The target was the acyl carrier protein from Novosphingobium sp. B1.

Target sequence: MTLPDYITRYLRNPLICPRQDRITDPLATWSDLGMHDGARDLARWEIAMLIEDETGCPMIADDVIEKWETLADVAEAAMWFEGVVV

Starting antibody Fv, with heavy chain (HC) and light chain (LC) each numbered sequentially: VH: EVQLVESGGGVVQPGRSLRLSCAASGFTFSNYGMHWVRQAPGKGPEWVAVIRSNGSDKHSADSVKGRFTISRDNSFNTLYLQMNSLGPEDTAVYYCARSRGGSIKYLPLIRFDFWGQGTLVTVSS VL: QSVLTQPPSVSGAPGQRVTISCTGSSSNIGDDNYVHWYQQLPGRAPKLLIFDYNRRHSGVPDRFSGSKSGTSASLAITGLQTEDEAYYYCQSADTSLNALVFGGGTKVTVL

Co-folded model of the target and the binder:
């Protein structure tokens, strides 16, 4: 399970993601990345915007985004919106 | 090509009203949050208001709250700003600007990836 | 008075490095709200230059870079060129105001 490059580039920003050593772990949670409370929400919605920009899809529903807990969840979502189902 | 074209600016007396329009083309308008941002002569920009991509939510700066109303018509790819009770402090170039994630809840990540050329509003006695 | 503070002007010769500061507070940059930068050429609308502190927008040369520390952010221009002469604005959000906020702008003059 591989994150798209445009998401990985976001996460490889040490100003945003404190635990750079955890980015390659598909089971890493937001907390495992060092993102708590507000930082988790920023990451979820920024990644949603990156997916929307890359794929051209409509605004992703809040309740879908709120279910993303691991990097695997994000990778699966990105694949789905990149046209696997559309 | 992405285009945002503002219109409706002009010179008005204090206390009057004005309605601005922004015509969008070259992109799927209903996928974007839309904003008004103004820039007084010689000053930095000032964010005015946001409306969510589907029109369901909107929020405005305290400086214009109660006087200005943002709205959109996705059928005509048009953004609006109704400006009431105008004063000299409202004199500025008014830009429409777009963002992904137009939810008021997530303002902390908002950036404007495209701006129109602006329309000038002058409020003078 | 802008919520974010920028120097009114900076200048440099062609090929030099200039930096533009953007000073905020605990309710905006210090609350981990992202910082974005815009370039405004004379008579033109602003254009997105840098987003999410340090990511270049499409088509922006790599001589533009951004950083953040504490309650402040910085834009750097290396290899300064005459076409870089413009106004530059930082932007973030302010949690207390529940609003998007900008700096007052910095004019870059190329000597």
């Amino acid at each position: 399970m591989t994150l798209p490059d445009y998401i990985t580039r976001y996460l490889r920003n040490p100003l945003i993601c404190p635990r750079q050593d955890r980015i390659t772990d598909p089971l890493a949670t937001w907390s495992d990345l060092g993102m708590h409370d507000g930082a988790r929400d920023l990451a979820r919605w920024e990644i949603a915007m990156l997916i929307e920009d890359e794929t051209g899809c409509p605004m992703i529903a809040d309740d879908v985004i709120e279910k993303w807990e691991t990097l695997a969840d994000v990778a699966e979502a990105a694949m789905w919106f990149e046209g696997v189902v559309v | 090509e992405v285009q945002l074209v503002e219109s409706g600016g002009g010179v008005v007396q204090p206390g009057r009203s004005l309605r601005l329009s922004c015509a969008a083309s070259g992109f799927t308008f209903s996928n974007y949050g839309m904003h008004w941002v103004r820039q007084a002569p010689g000053k930095g920009p000032e964010w005015v208001a946001v409306i969510r991509s589907n029109g369901s939510d909107k929020h405005s700066a305290d400086s214009v709250k109660g006087r200005f109303t943002i709205s959109r018509d996705n059928s005509f790819n048009t953004l609006y700003l109704q400006m009431n009770s105008l004063g000299p402090e409202d004199t500025a170039v008014y830009y429409c600007a777009r963002s992904r994630g137009g939810s008021i809840k997530y303002l902390p990540l908002i950036r404007f990836d495209f701006w129109g050329q602006g329309t000038l509003v002058t409020v003078s006695s | 008075q802008s919520v974010l503070t920028q120097p009114p002007s900076v200048s440099g010769a062609p090929g030099q490095r200039v930096t533009i500061s953007c000073t905020g507070s605990s309710s905006n940059i210090g609350d981990d709200n992202y910082v974005h930068w815009y370039q405004q050429l004379p008579g033109r609308a602003p254009k997105l230059l840098i987003f999410d502190y340090n990511r270049r927008h499409s088509g922006v040369p790599d001589r533009f870079s951004g950083s953040k520390s504490g309650t402040s952010a910085s834009l750097a221009i290396t290899g300064l060129q005459t076409e870089d002469e413009a106004y530059y604005y930082c932007q973030s959000a302010d949690t207390s105001l529940n609003a998007l906020v900008f700096g007052g702008g910095t004019k870059v003059t190329v000597l």

All structures and binding effects here were model predictions, and experiments might show something different.

## HC L109K

HC Leu109, in CDR-H3, rested against the target's helical residues Leu42, Trp45, Glu46 and Met49. Compared with the parent sequence, the L109K swap was predicted to reduce affinity sharply. No reliable binding mode emerged. Although target Glu46 offered an opposite charge, this patch was mostly hydrophobic, and burying a lysine there was probably too costly.

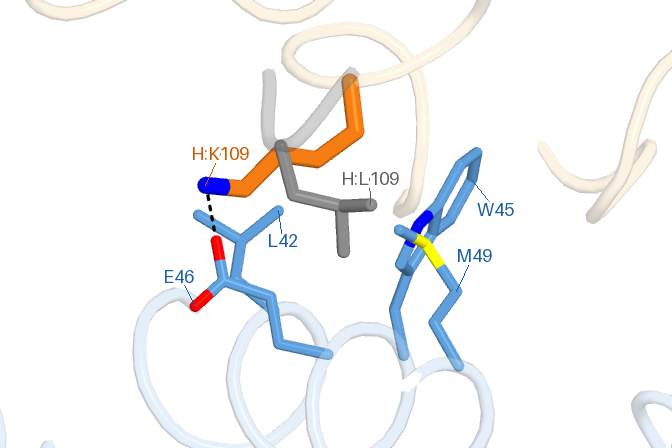
HC L109K beside target Leu42, Trp45, Glu46 and Met49, with the old side chain in gray, the new one in orange and target residues in blue. Only one of the repeated predictions is pictured each time, with dashes for its possible hydrogen bonds; the text follows the consensus of the predictions, so the two can differ.

## HC Y106V

HC Tyr106, also in CDR-H3, lay against target Trp45. When Y106V was assessed, the mutant fell far short of the parent sequence in predicted binding. It could not be placed on the target with confidence. A short, branched valine may have lacked the reach to cover the tryptophan.

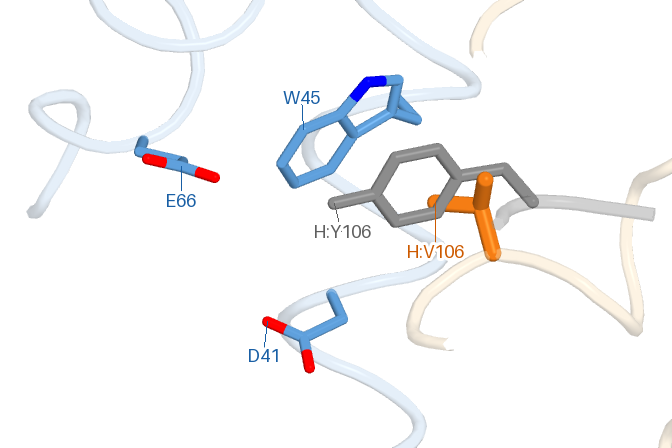
HC Y106V with target Asp41, Trp45 and Glu66.

## HC Y106N

Y106N replaced the same tyrosine, and its ring contact with target Trp45, with a small amide. Computed affinity fell steeply, and the complex again had no dependable structure. Polar asparagine and nonpolar valine had fared alike, which suggested that their shared shortness mattered more than polarity.

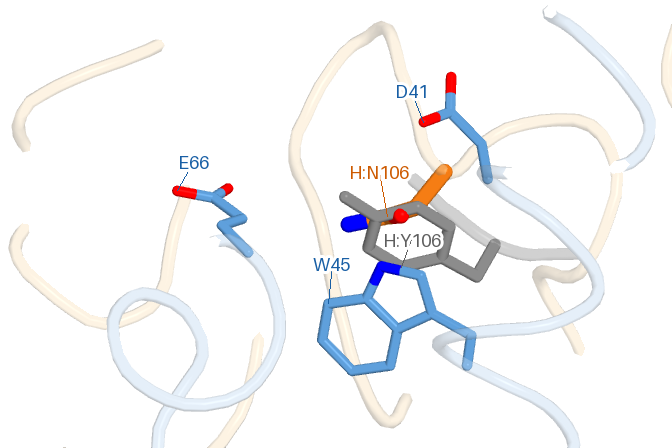
HC Y106N near target Asp41, Trp45 and Glu66.

## HC L109N

L109N put a neutral, polar residue where HC Leu109 met target Leu42, Trp45, Glu46 and Met49. Predicted binding suffered badly, and the mutant had no well-defined position on the target. Asparagine is close to leucine in size, so the likely problem was an amide stripped of water against a largely nonpolar surface.

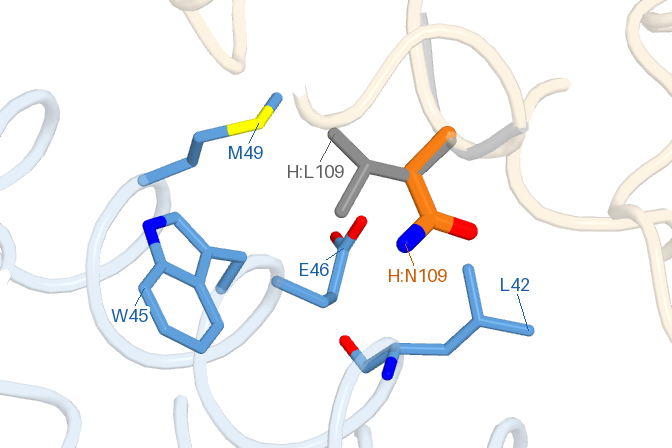
HC L109N laid onto the parent's pose, with target Leu42, Trp45, Glu46 and Met49.

## HC G101D

HC Gly101, in CDR-H3, only grazed target Met49 and Glu52. For G101D, the predicted call was worse. The aspartate brushed target Trp45 and Met59, while HC Arg52 lost its contact with target Met59 and its salt bridge to Asp62. A carboxylate was probably unwelcome near the target's acidic Glu52 and Asp62.

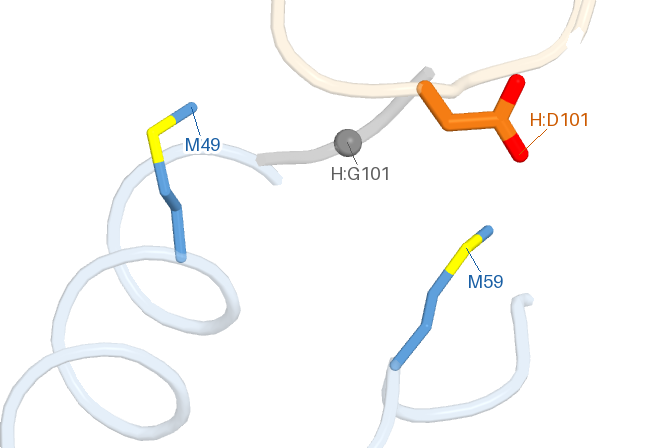
HC G101D with target Met49 and Met59.

## HC G101R

G101R gave the same glycine, at the edge of target Met49 and Glu52, a long basic side chain. It was predicted to enhance affinity, and this mutant became the parent sequence.

HC Arg101 formed a salt bridge with target Glu52, lay against Trp45 and Met59, and hydrogen-bonded to the Ile60 backbone. HC Arg100 also gained a salt bridge to target Glu52, and LC Arg55 to Glu46. These gains apparently outweighed the packing lost between HC Arg52 and target Met59, HC Leu109 and target Met49, and LC Tyr34 and target Ile16. Arginine likely suited the site because its stem could cover nonpolar residues while its tip reached an acid.

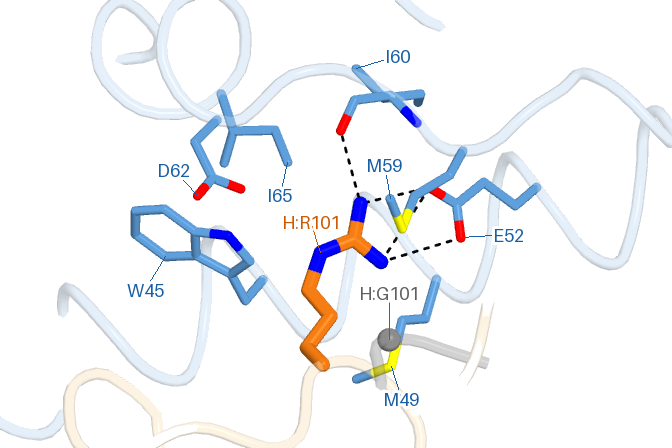
HC G101R among target Trp45, Met49, Glu52, Met59, Ile60, Asp62 and Ile65.

## LC D32G

LC Asp32, in CDR-L1, made only glancing contact with target His36 and Leu42. On assessment, the D32G mutant was predicted to perform like the parent sequence, and the swap was not kept. Glycine skimmed the same residues, suggesting that the aspartate contributed little at this stage.

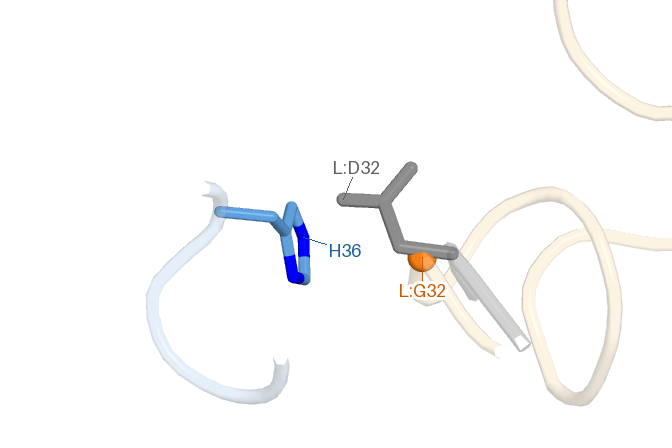
LC D32G next to target His36.

## HC R101T

R101T shortened HC Arg101, which had engaged target Glu52, Trp45, Met59 and the Ile60 backbone. With this swap, modelled affinity dropped a long way, and no trustworthy complex was obtained. Threonine had neither arginine's charge nor its reach. Since glycine had allowed a defined complex, branching close to the backbone may also have strained the loop.

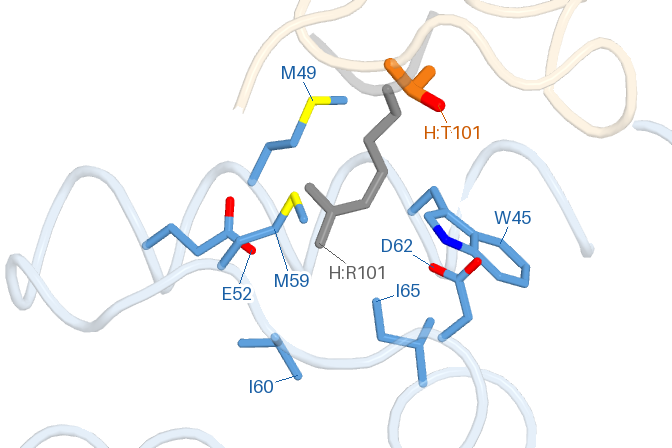
HC R101T laid onto the parent's pose, amid target Trp45, Met49, Glu52, Met59, Ile60, Asp62 and Ile65.

## LC Y53H

LC Tyr53, in CDR-L2, leaned on Leu15 in a target loop. With Y53H, predicted binding suffered. Histidine still touched target Leu15, but LC Arg55 no longer lay against target Tyr10. The smaller, more polar ring was probably a poorer cover for the leucine.

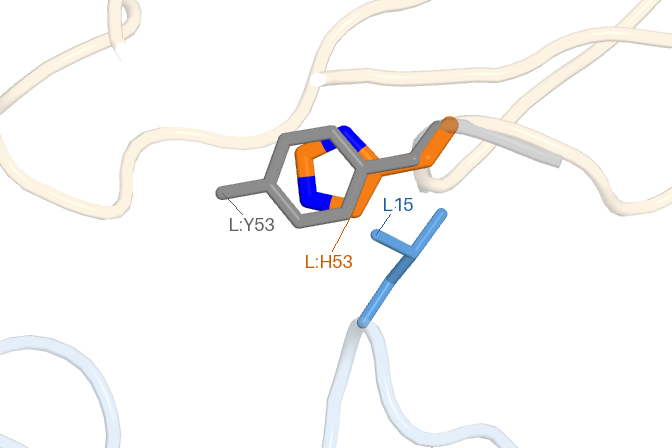
LC Y53H against target Leu15.

## LC D32S

D32S placed a small hydroxyl side chain where LC Asp32 skimmed target His36 and Leu42. The predicted call was no real difference, so the parent sequence stood.

Serine settled against target His36 and hydrogen-bonded to its backbone, while the backbones of LC residues 31 and 32 bonded to target Arg40. HC Leu109 regained target Met49, and LC Tyr34 regained Ile16. However, HC Arg100 lost its salt bridge to target Glu52, and HC Arg101 lost Trp45 and the Ile60 backbone. The gains and losses seemed to cancel.

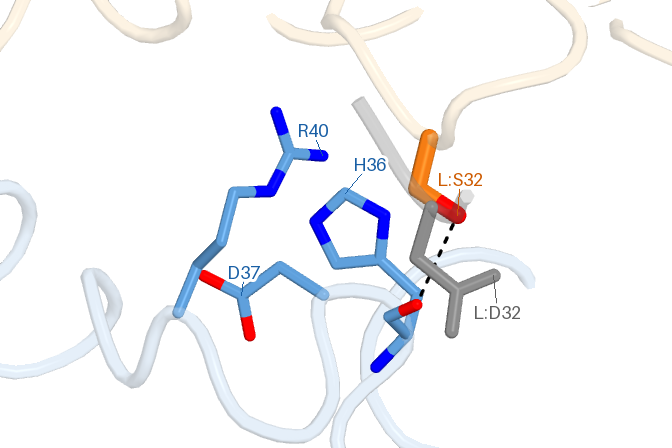
LC D32S with target His36, Asp37 and Arg40.

## HC R100E

HC Arg100, in CDR-H3, formed salt bridges with target Glu52 and Asp53, rested on Met49 and hydrogen-bonded to that residue's backbone. Relative to the parent sequence, R100E was predicted to weaken affinity greatly. The mutant had no credible docked arrangement. Reversing the charge presumably turned attraction to this acidic stretch of helix into repulsion.

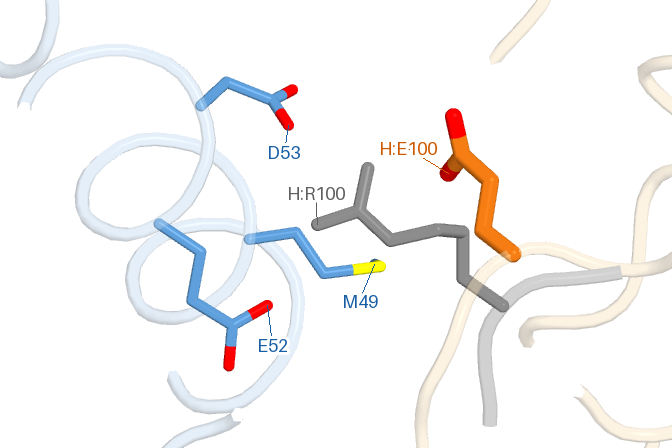
HC R100E laid onto the parent's pose, with target Met49, Glu52 and Asp53.

## LC N54P

LC Asn54, in CDR-L2, hydrogen-bonded to target Asn13 and touched Leu15. Once N54P was assessed, the mutant trailed the parent sequence by a wide predicted margin.

Proline scarcely reached target Asn13. HC Arg100 lost its salt bridge to target Glu52, HC Arg101 lost its bond to the Ile60 backbone, and HC Leu109 traded target Glu46 for Met49. Proline cannot donate a hydrogen bond, and its rigid ring may have distorted the loop enough to shift the whole interface.

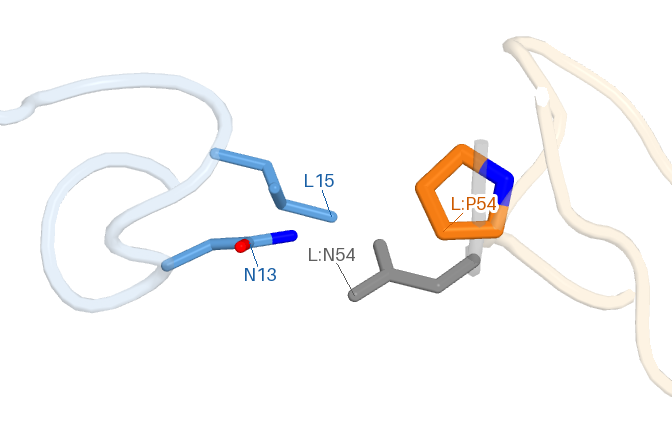
LC N54P beside target Asn13 and Leu15.

## HC Y106Q

By this point HC Tyr106 both lay against target Trp45 and hydrogen-bonded to Asp62. When the binder was modified through Y106Q, its computed affinity rose, and the mutant became the parent sequence.

Glutamine preserved both interactions, although HC Arg101 came off target Trp45 and HC Leu109 came off Glu46. The contacts alone did not explain the gain. Glutamine's extra length may have let it span Trp45 and Asp62 where valine and asparagine could not, though those were tested before G101R. An aromatic ring was evidently not essential here.

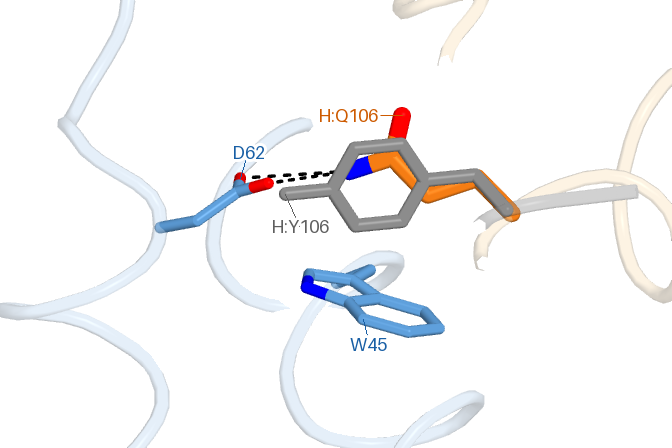
HC Y106Q with target Trp45 and Asp62.

## LC N54S

N54S trimmed LC Asn54, which bonded to target Asn13 and rested on Leu15. Predicted binding suffered, though less than with proline. Serine kept the hydrogen bond but lost target Leu15, suggesting that asparagine's value lay in supplying both polarity and packing.

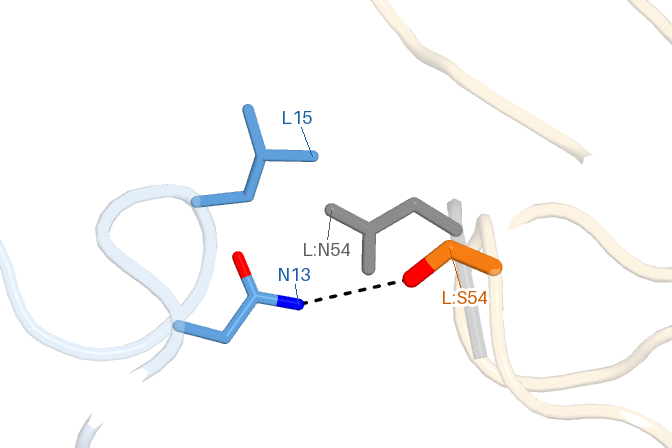
LC N54S near target Asn13 and Leu15.

## LC D31G

LC Asp31, in CDR-L1, had no persistent contact with the target. For D31G, the predicted call was better, and the swap was carried into the parent sequence.

Glycine made no lasting contact either, but neighboring LC Asp32 now hydrogen-bonded to the backbone of target Gly38 and Ala39 and nestled against Gly38. LC Tyr34 lost a contact with target Glu46. The benefit was probably indirect: a more flexible loop could let Asp32 settle, and removing a negative charge may have helped against an acidic target.

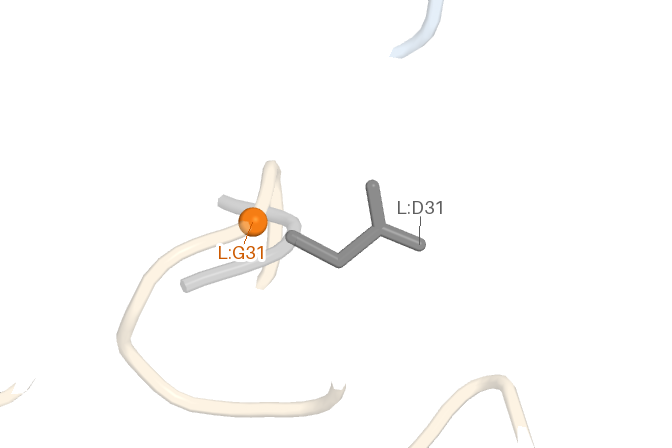
LC D31G, with no target residue close enough to be drawn.

## LC Y34W

LC Tyr34, in CDR-L1, hydrogen-bonded to target Tyr10 and sat against Ile16 and Leu42. Compared with the parent sequence, Y34W was predicted to reduce affinity. Tryptophan touched target Tyr10, Ile16, Leu42 and Glu46, but the hydrogen bond disappeared, as did that between LC Asp32 and the target's Gly38 backbone. Broader packing apparently did not repay the lost polar contacts.

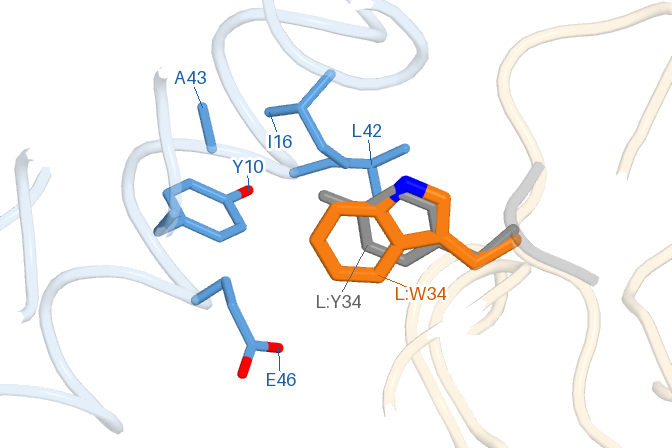
LC Y34W among target Tyr10, Ile16, Leu42, Ala43 and Glu46.

## HC L109T

In the current parent sequence, HC Leu109 packed only against target Trp45. When L109T was assessed, the mutant underperformed in predicted binding and was set aside. Threonine touched both target Leu42 and Trp45, so lost contacts did not account for the decline. As with lysine and asparagine, a polar group probably fitted this hydrophobic patch poorly.

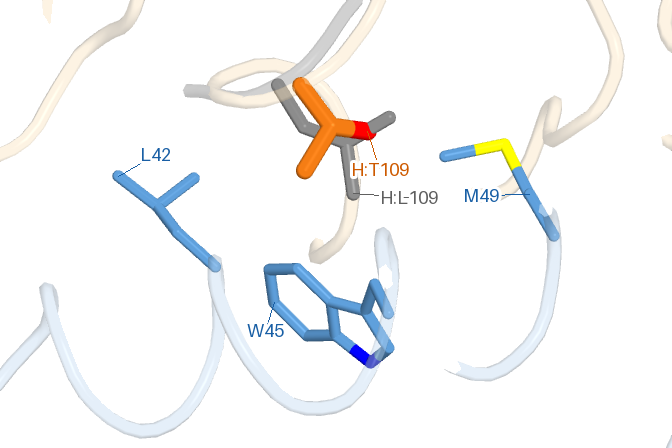
HC L109T with target Leu42, Trp45 and Met49.

## The resulting design

The best design combined HC G101R, HC Y106Q and LC D31G. It had a confidently modelled interface and was predicted to bind far better than the starting Fv.

Final sequence: VH: EVQLVESGGGVVQPGRSLRLSCAASGFTFSNYGMHWVRQAPGKGPEWVAVIRSNGSDKHSADSVKGRFTISRDNSFNTLYLQMNSLGPEDTAVYYCARSRRGSIKQLPLIRFDFWGQGTLVTVSS VL: QSVLTQPPSVSGAPGQRVTISCTGSSSNIGGDNYVHWYQQLPGRAPKLLIFDYNRRHSGVPDRFSGSKSGTSASLAITGLQTEDEAYYYCQSADTSLNALVFGGGTKVTVL

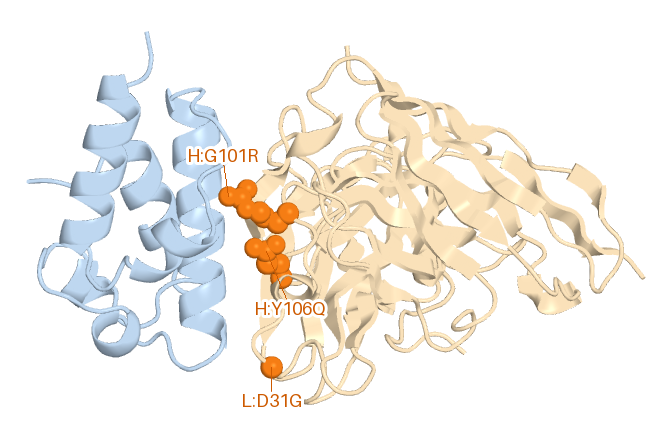
The whole final complex, with the target in pale blue, the binder in pale orange and the side chains that differ from the start as orange spheres.

## What the predictions favored

The predictions favored positive charge facing the target's acidic helical surface, with arginine at HC 100 for Glu52 and Asp53, and at HC 101 for Glu52 and the nearby methionines. HC Arg52 paired with target Asp62, and HC Arg111 and LC Arg55 with target Glu46, though none of these arginines was varied. Around target Trp45, the preference was for hydrophobic leucine at HC 109 and a long, hydrogen-bonding side chain at HC 106, where glutamine did best.

On the light chain, the predictions favored Tyr34 for its bond to target Tyr10, Tyr53 for covering target Leu15, and Asn54 for engaging target Asn13 and Leu15 together. Glycine was preferred at LC 31. LC 32 tolerated glycine or serine, but only the earlier background was tested, before D31G brought its aspartate onto the target.

The changes to avoid were acids at HC 100 or 101, threonine at HC 101, short side chains at HC 106, and polar or charged ones at HC 109. Histidine at LC 53, proline or serine at LC 54, and tryptophan at LC 34 also lowered predicted binding.